# Side-chain mutations in a minibinder against aegerolysin

The target is aegerolysin from Enterobacterales.

Target sequence: MAYAQWAEIKIVVAEGQSVSIRNASHDSGKFYKLGNKDQELSPDRINAMVITSSSTADEATICACGRSDAAVGTEGSFVMYNGPEKIGRFYWDCPWGKKTNKKEYTSASNKYVVQVEGGNVDSGALGNITLTVVKIR

Starting minibinder sequence: QRLAFLNQIVQALGANFADLRLRREFERRARRALKEIARRSGGSDSQAELRAAIRIIQRLRRELEREEERERRRRQ

Folding the sequences together gives this model.
């Protein structure tokens, strides 16, 4: 029953660009290594991520959950960039208890479109989210 | 909804054309390709189908942009 509050945010980068992560932070909970909620990752490790649109390596997942030693969920955000260009910010809140979850994408550029799919916005785990990023100009 | 997203992409990429004839041709070919993908997939809504659709739209966009550039050069 450990880590009942979690989110796994997959970023899919369509052709012709790369996406890097900046300003990853959590107001509650922690980031973790995909497949192992006990292996905490620092925000610095998340901020080192680069997803490059190539024929084969065009996605990666940011994982966040509560802490096993406290009644806390996961809340945080990160910002997507392409080089110096800010694409947008993704925010989530998956609170502990029987409270509703939140997810929010805020665009910073009309040169990109981003689709947000998935995520349970009722109670329980926020679950799997996919952000599909497409450069249009 | 993925179809709405794909239509948004088609509209946004189409707006990049200065030549209205090429914009209309791009939108026509792109929408036809999306209908064919949906027909062949039997209504599948997978991430793989979304990526394939985006890839096809971008190839069509690049093809017609090259034609637009050739026409622009001929008019100089």
């Amino acid at each position: 029953m450990a880590y009942a509050q979690w989110a796994e945010i997959k970023i899919v980068v369509a052709e012709g660009q790369s996406v890097s992560i900046r300003n990853a932070s959590h107001d509650s909970g922690k980031f973790y290594k995909l497949g192992n909620k006990d292996q905490e990752l620092s925000p610095d490790r998340i901020n080192a991520m680069v997803i490059t649109s190539s024929s084969t390596a065009d996605e990666a997942t940011i994982c966040a959950c509560g802490r096993s030693d406290a009644a806390v969920g996961t809340e945080g955000s990160f910002v997507m960039y392409n080089g110096p260009e800010k694409i947008g910010r993704f925010y989530w809140d998956c609170p502990w208890g029987k409270k509703t979850n939140k997810k929010e994408y805020t665009s910073a550029s009309n040169k990109y479109v981003v689709q947000v799919e998935g995520g349970n916005v009722d109670s329980g785990a926020l679950g799997n989210i996919t952000l599909t990023v497409v450069k249009i100009r | 909804q993925r179809l709405a997203f794909l239509n948004q992409i088609v509209q946004a990429l189409g707006a990049n054309f200065a030549d209205l004839r090429l914009r209309r041709e791009f939108e026509r070919r792109a929408r036809r390709a999306l209908k064919e993908i949906a027909r062949r997939s039997g209504g599948s809504d997978s991430q793989a189908e979304l990526r394939a659709a985006i890839r096809i739209i971008q190839r069509l966009r690049r093809e017609l942009e090259r034609e637009e550039e050739r026409e622009r050069r001929r008019r100089q």

All structures and binding effects described here are computed, and only experiments could confirm them.

## Leu50Ala/Arg51Gln

The Leu50Ala/Arg51Gln mutant, altered in the binder's third helix, leaves predicted affinity about the same and is not adopted. Ala50 loses leucine's contact with target Thr132. Gln51 still rests against target Val12 but, being neutral, gives up the salt bridges to target Asp58 and Glu59. Binder Arg55 also replaces binder Arg62 against target Glu15, without a salt bridge. The lost contacts appear dispensable here.

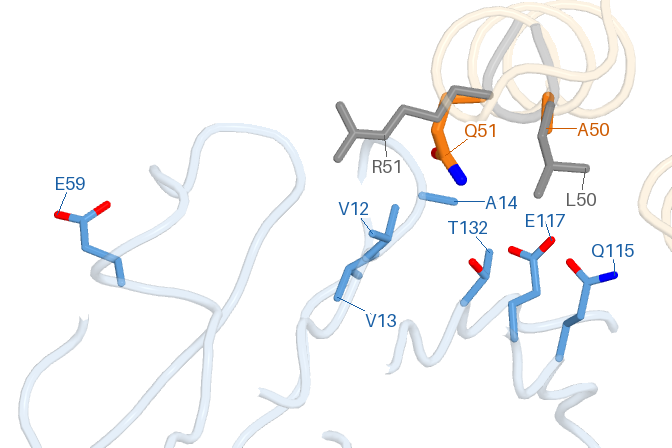
Leu50Ala and Arg51Gln near target Val12, Glu59 and Thr132, with old side chains gray, new ones orange and target residues blue. The close-ups each come from a single predicted structure, whose polar contacts are dashed; the discussion ignores those that don't recur across predictions.

## Arg2Glu/Gln8Val

With Arg2Glu/Gln8Val, in the first helix, predicted affinity is lower. Arg2 lies against target Glu117 and forms a salt bridge with it, whereas glutamate brings two negative charges together. Val8 only grazes target Val113, which glutamine contacts steadily. Repulsion is a plausible cause, though either mutation may contribute.

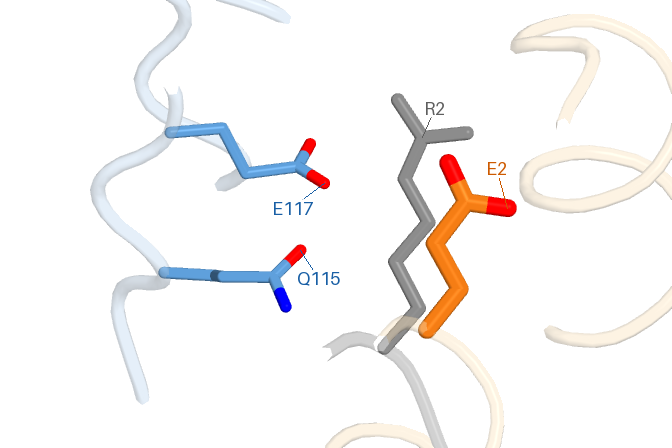
Arg2Glu beside target Gln115 and Glu117.

## Phe5Leu/Gln8Val

Phe5Leu/Gln8Val is predicted to be very harmful. In the working design, the ring of Phe5 extends from the first helix over target strand residues Val113, Val114, Gln115, Thr132 and Val134. The mutant cannot be placed reliably on the target, so its contacts are unknown. Leucine may be too small to cover this patch, although Val8 could share the blame.

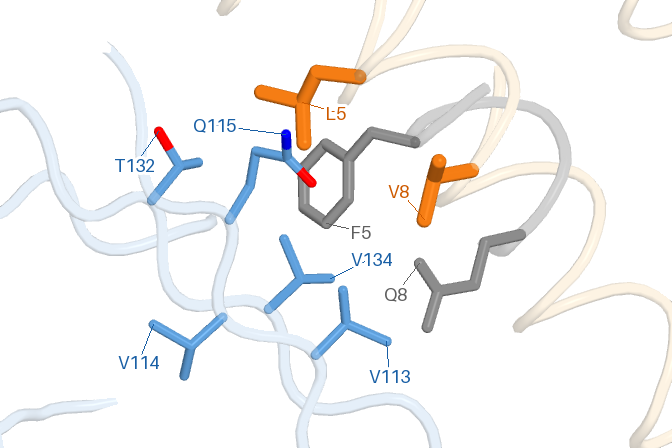
Phe5Leu and Gln8Val with target Val113, Val114, Gln115, Thr132 and Val134.

## Arg2Lys/Leu50Ile

Predicted affinity is lower for Arg2Lys/Leu50Ile. Lysine retains the positive charge but hardly reaches target Glu117, and the salt bridge disappears. Ile50 loses contact with target Thr132. Since that contact also vanishes in the tolerated Ala50 mutant, the loss of arginine's long reach is the likelier explanation.

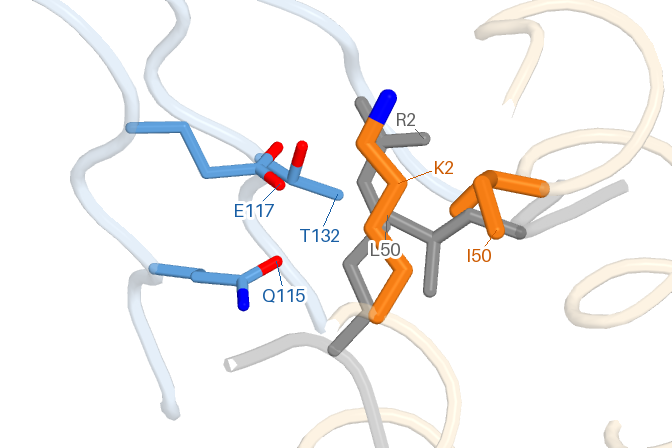
Arg2Lys and Leu50Ile near target Gln115, Glu117 and Thr132.

## Ala12Glu/Ala15Glu

For Ala12Glu/Ala15Glu, predicted affinity is higher, and this mutant becomes the working design. Both positions lie in the first helix, where Ala12 touches target Ile136 and Ala15 has no lasting contact. Glu12 keeps the Ile136 contact and adds a backbone hydrogen bond and a salt bridge with the target's terminal Arg137. Binder Glu15 pairs with the same arginine. Complementing this positive charge probably explains the gain, though the glutamates' separate shares are unknown.

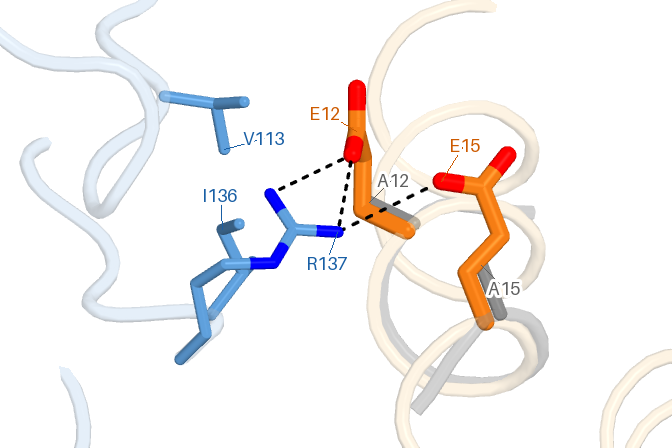
Ala12Glu and Ala15Glu with target Val113, Ile136 and Arg137.

## Arg51Lys/Arg74Ala

Arg51Lys/Arg74Ala is predicted to be harmless but brings no gain, so the working design stands. Lysine reproduces arginine's contact with target Val12 and its salt bridges to target Asp58 and Glu59. Position 74, late in the third helix, stays clear of the target with either side chain.

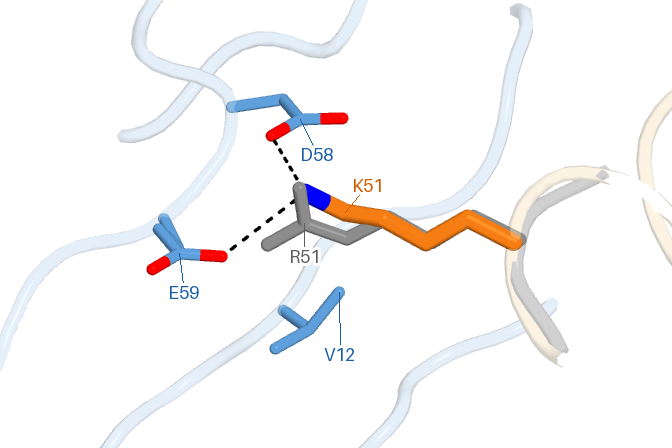
Arg51Lys with target Val12, Asp58 and Glu59.

## Glu12Gln/Asn16Gln

The first-helix pair Glu12Gln/Asn16Gln lowers predicted affinity. Gln12 still touches target Ile136 but loses glutamate's salt bridge and backbone hydrogen bond with target Arg137. Gln16 keeps asparagine's hydrogen bond to the Ile136 backbone but not the one to Arg137, and binder Glu15 loses its salt bridge too. These conservative mutations seem to undo the network around the arginine.

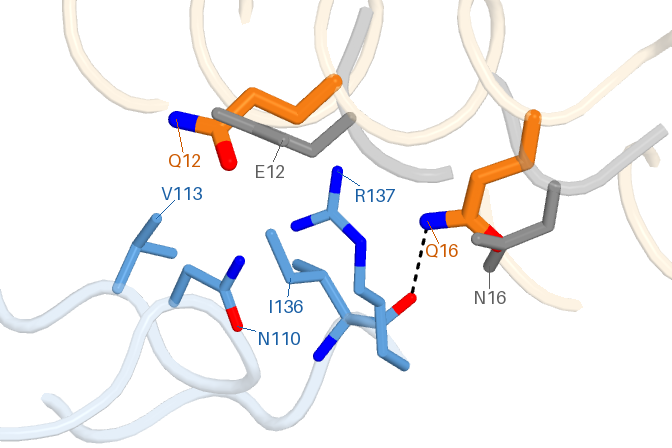
Glu12Gln and Asn16Gln near target Val113, Ile136 and Arg137.

## Phe5Val/Arg55Glu

Predicted affinity is much lower with Phe5Val/Arg55Glu. Of the patch covered by phenylalanine, valine retains only target Gln115. Third-helix position 55 is marginal throughout, brushing target Glu15 and Asp58 as arginine and target Ala57 as glutamate. Binder Gln1, Arg2 and Glu12 lose interactions, while binder Ile9, Gln47 and Arg61 gain others. The rearrangement suggests that the ring seats the first helix, though added negative charge near acidic target residues may also hurt.

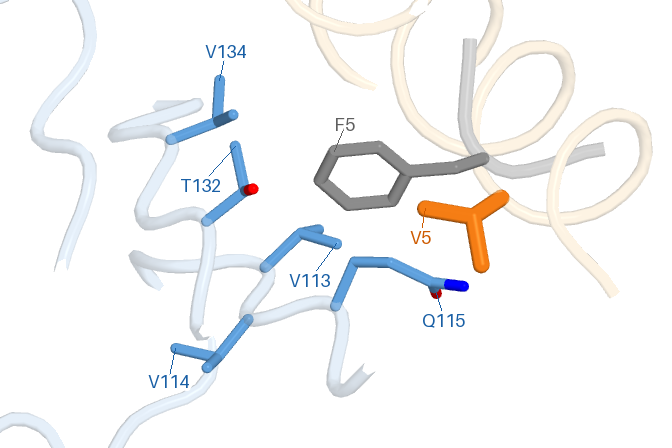
Phe5Val with target Val113, Val114, Gln115, Thr132 and Val134.

## Phe5Asp/Arg51Phe

Phe5Asp/Arg51Phe sharply lowers predicted affinity, and no dependable binding arrangement emerges. Aspartate would put a small, charged group on the largely nonpolar target patch occupied by Phe5. Phe51 would replace the charge that pairs with target Asp58 and Glu59 with a bulky ring. Either could be unfavorable, and their effects cannot be separated.

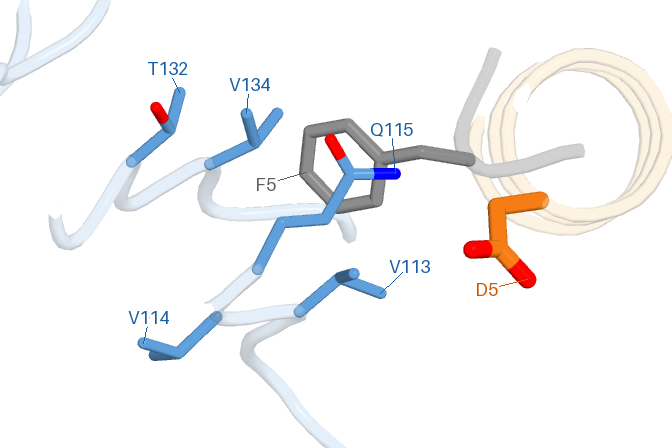
Phe5Asp with target Val113, Val114, Gln115, Thr132 and Val134.

## Asp45Ile/Arg51Lys

Asp45Ile/Arg51Lys is predicted to be helpful and is carried forward in the working design. Lys51 preserves arginine's interactions with target Val12, Asp58 and Glu59, while loop position 45 has no persistent target contact before or after. Binder Gln47 even loses its hydrogen bond to target Thr132, so the contacts do not explain the gain. The earlier neutral result with Arg51Lys/Arg74Ala hints at an indirect role for Ile45.

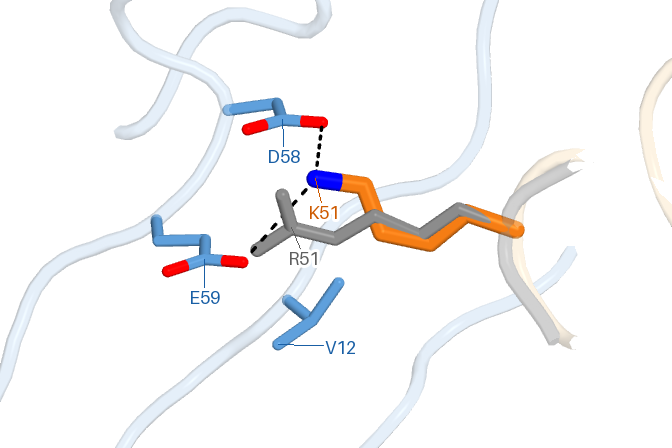
Arg51Lys beside target Val12, Asp58 and Glu59.

## Lys51Arg/Gln58Tyr

Lys51Arg/Gln58Tyr gives a lower predicted affinity. The restored arginine keeps its contacts with target Val12 and Asp58 but misses Glu59. Further along the third helix, Tyr58 retains glutamine's hydrogen bond to the backbone of target Lys135 and adds contact with target Val134. However, binder Glu12 and Asn16 lose their hydrogen bonds with target Arg137, which may outweigh the extra packing.

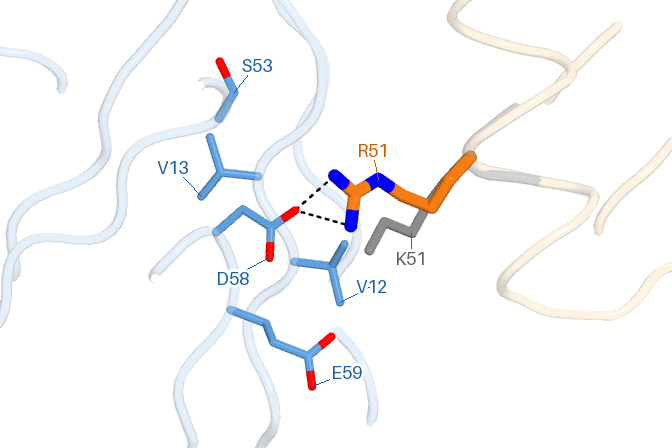
Lys51Arg near target Val12, Asp58 and Glu59.

## Ile9Val/Asn16Trp

The Ile9Val/Asn16Trp mutant is predicted to bind more weakly. In the first helix, Val9 maintains isoleucine's contact with target Val134. Trp16 leans against target Arg137 but lacks asparagine's hydrogen bonds to that residue and to the Ile136 backbone. Binder Glu12 also loses its salt bridge and hydrogen bond with Arg137. A large ring seems a poor substitute for a compact amide here.

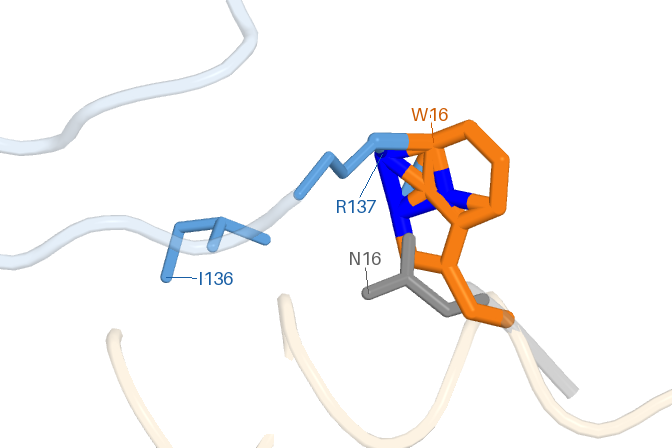
Asn16Trp with target Ile136 and Arg137.

## Gln1Asn/Leu64Tyr

With Gln1Asn/Leu64Tyr, predicted affinity is higher, and both mutations enter the working design. Residue 1, in the loop before the first helix, keeps its backbone hydrogen bond to target Gln115. Position 64, in the third helix, makes no sustained target contact as leucine or tyrosine. The interface offers no explanation for the gain, and neither mutation can be credited alone.

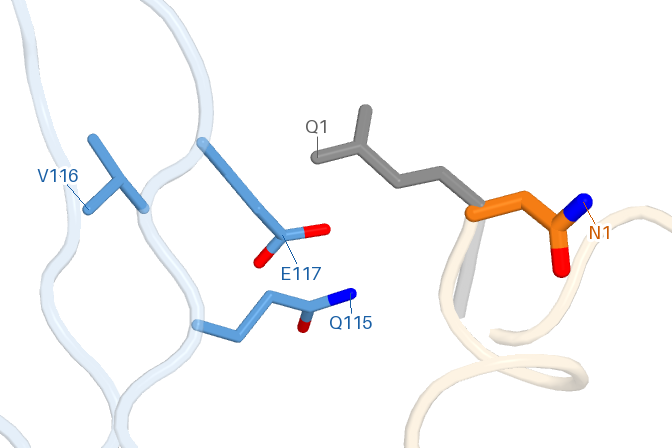
Gln1Asn near target Gln115, Val116 and Glu117.

## Glu15Tyr/Gln58Trp

Glu15Tyr/Gln58Trp is predicted to be severely harmful, and the mutant's position on the target is uncertain. Tyrosine removes the charge through which binder Glu15 pairs with target Arg137. Tryptophan adds considerable bulk where Gln58 hydrogen-bonds to the backbone of target Lys135. Lost attraction and crowding are both possible causes.

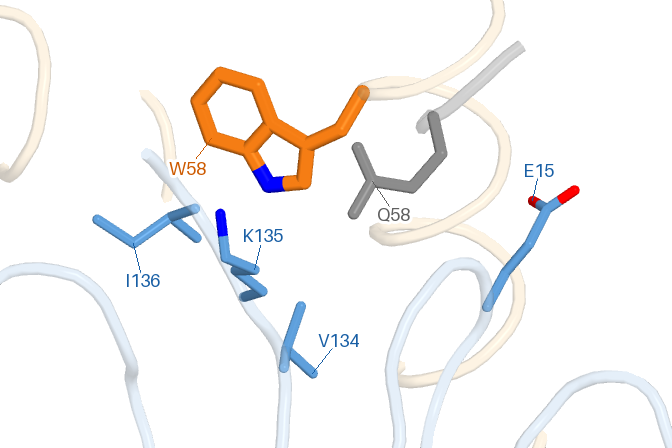
Gln58Trp near target Glu15, Val134, Lys135 and Ile136, with the mutant laid onto the earlier design's pose.

## Ile9Asn/Glu12Gln

For Ile9Asn/Glu12Gln, predicted affinity is far lower. Polar Asn9 only skims target Val113 and Val134, where isoleucine sits against the latter, and neighboring binder Phe5 loses target Val114 and Thr132. Gln12 again keeps target Ile136 but releases Arg137, as does binder Glu15. A new salt bridge from binder Arg55 to target Asp58 evidently does not compensate for weakening both the nonpolar core and the charge pairing.

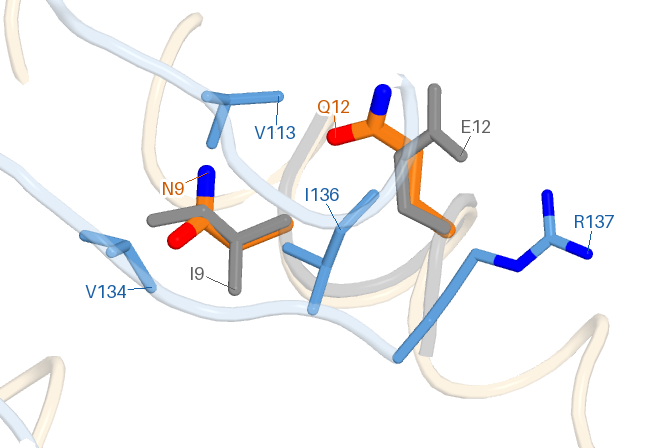
Ile9Asn and Glu12Gln with target Val113, Val134, Ile136 and Arg137.

## Gln47Glu/Gln58Lys

The third-helix pair Gln47Glu/Gln58Lys is predicted to be harmful. Gln47 has only fleeting contact with target Val12 and Thr130; glutamate gains a salt bridge to target Lys10 but also approaches the negative charge of target Glu59. Lys58 keeps the hydrogen bond to the target's Lys135 backbone, while binder Glu12 loses its backbone hydrogen bond with target Arg137. That loss and the repulsion may outweigh the new charge pair.

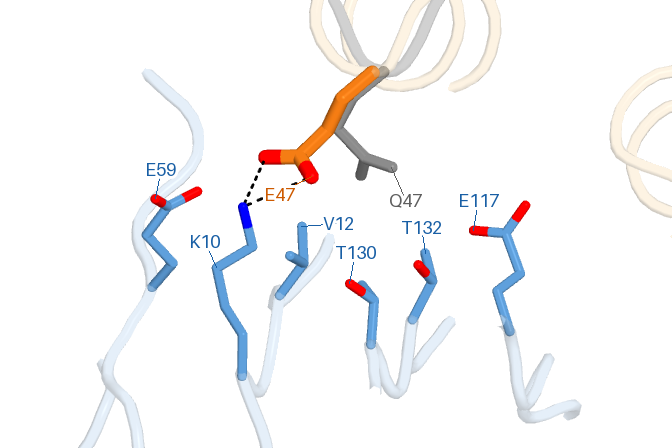
Gln47Glu among target Lys10, Val12, Glu59 and Thr130.

## Arg2Glu/Lys51Arg

Predicted affinity is much lower for Arg2Glu/Lys51Arg. Glu2 again replaces a salt bridge with like-charge proximity to target Glu117. Arg51 holds target Val12 and Glu59 but loses lysine's bridge to Asp58. Because arginine and lysine look interchangeable at position 51 in an earlier mutant, the charge reversal is the stronger suspect.

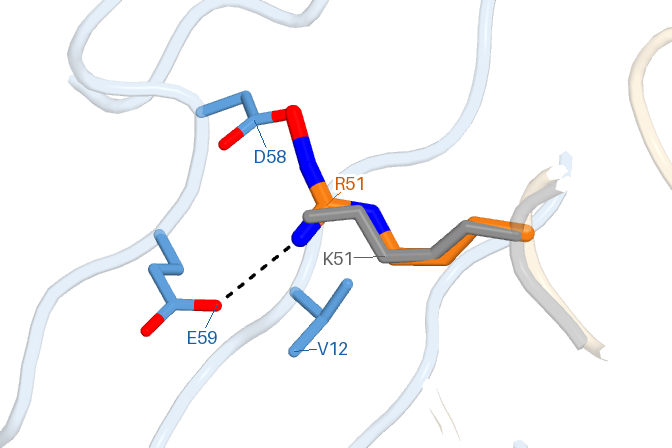
Lys51Arg with target Val12, Asp58 and Glu59.

## Phe5Ala/Leu13Lys

Phe5Ala/Leu13Lys causes a large drop in predicted affinity and yields no trustworthy model of the complex. Alanine removes the ring spanning the target's strands. Lysine replaces the first helix's nonpolar Leu13, which contacts target Ile136, with a positive charge near target Arg137. Both mutations plausibly erode the hydrophobic contact surface.

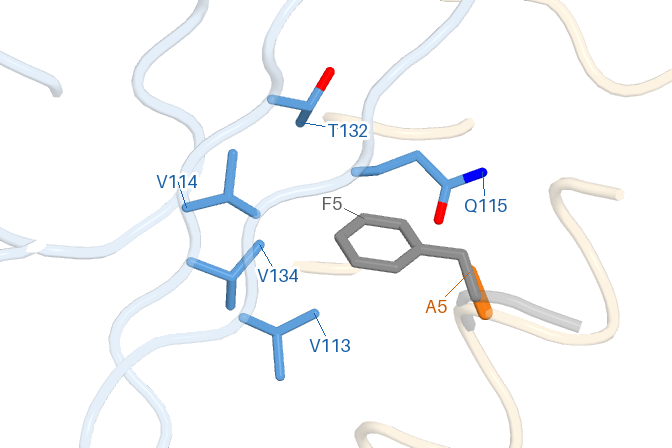
Phe5Ala with target Val113, Val114, Gln115, Thr132 and Val134.

## The resulting design

The best design combines Gln1Asn, Ala12Glu, Ala15Glu, Asp45Ile, Arg51Lys and Leu64Tyr. Its predicted affinity is far higher than that of the starting design, and its interface is modelled with confidence.

Final sequence: NRLAFLNQIVQELGENFADLRLRREFERRARRALKEIARRSGGSISQAELKAAIRIIQRLRREYEREEERERRRRQ

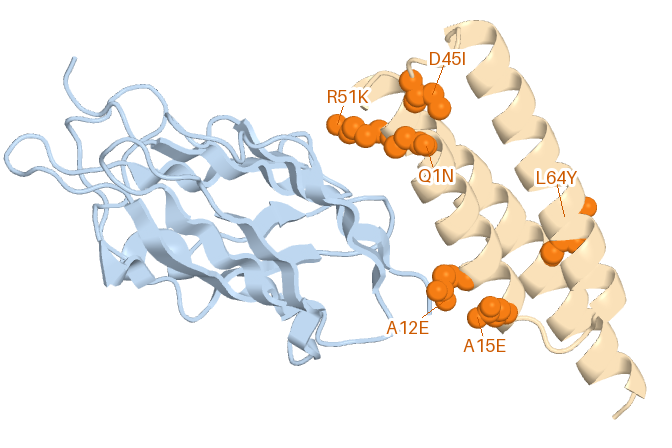
The whole final complex, with the target pale blue, the binder pale orange and side chains that differ from the start as orange spheres.

## What the target asks of a binder

The predictions favor a hydrophobic core on the target's strands, centered on binder Phe5 over target Val113 to Gln115, Thr132 and Val134. Every mutant replacing this ring fares far worse, although each carries a second mutation. Nonpolar binder residues Ile9, Leu13 and Ile54 extend the core across target Val134, Ile136 and Ala14.

Around the core, they favor complementary charges: arginine at binder position 2 for target Glu117, and glutamates at 12 and 15 for target Arg137. Binder Asn16 and Gln58 supply amides that hydrogen-bond to the target backbone at Ile136 and Lys135. Binder Lys51 pairs with target Asp58 and Glu59, and binder Arg62 with target Glu15, though such pairings appear less essential. Binder Ile45, Asn1 and Tyr64 accompany predicted gains that the contacts leave unexplained.

The predictions argue against shrinking Phe5, making binder positions 9 or 13 polar, removing the charges at 12 and 15, placing acids beside target Glu117 or Glu59, and introducing large rings at binder positions 16 or 58.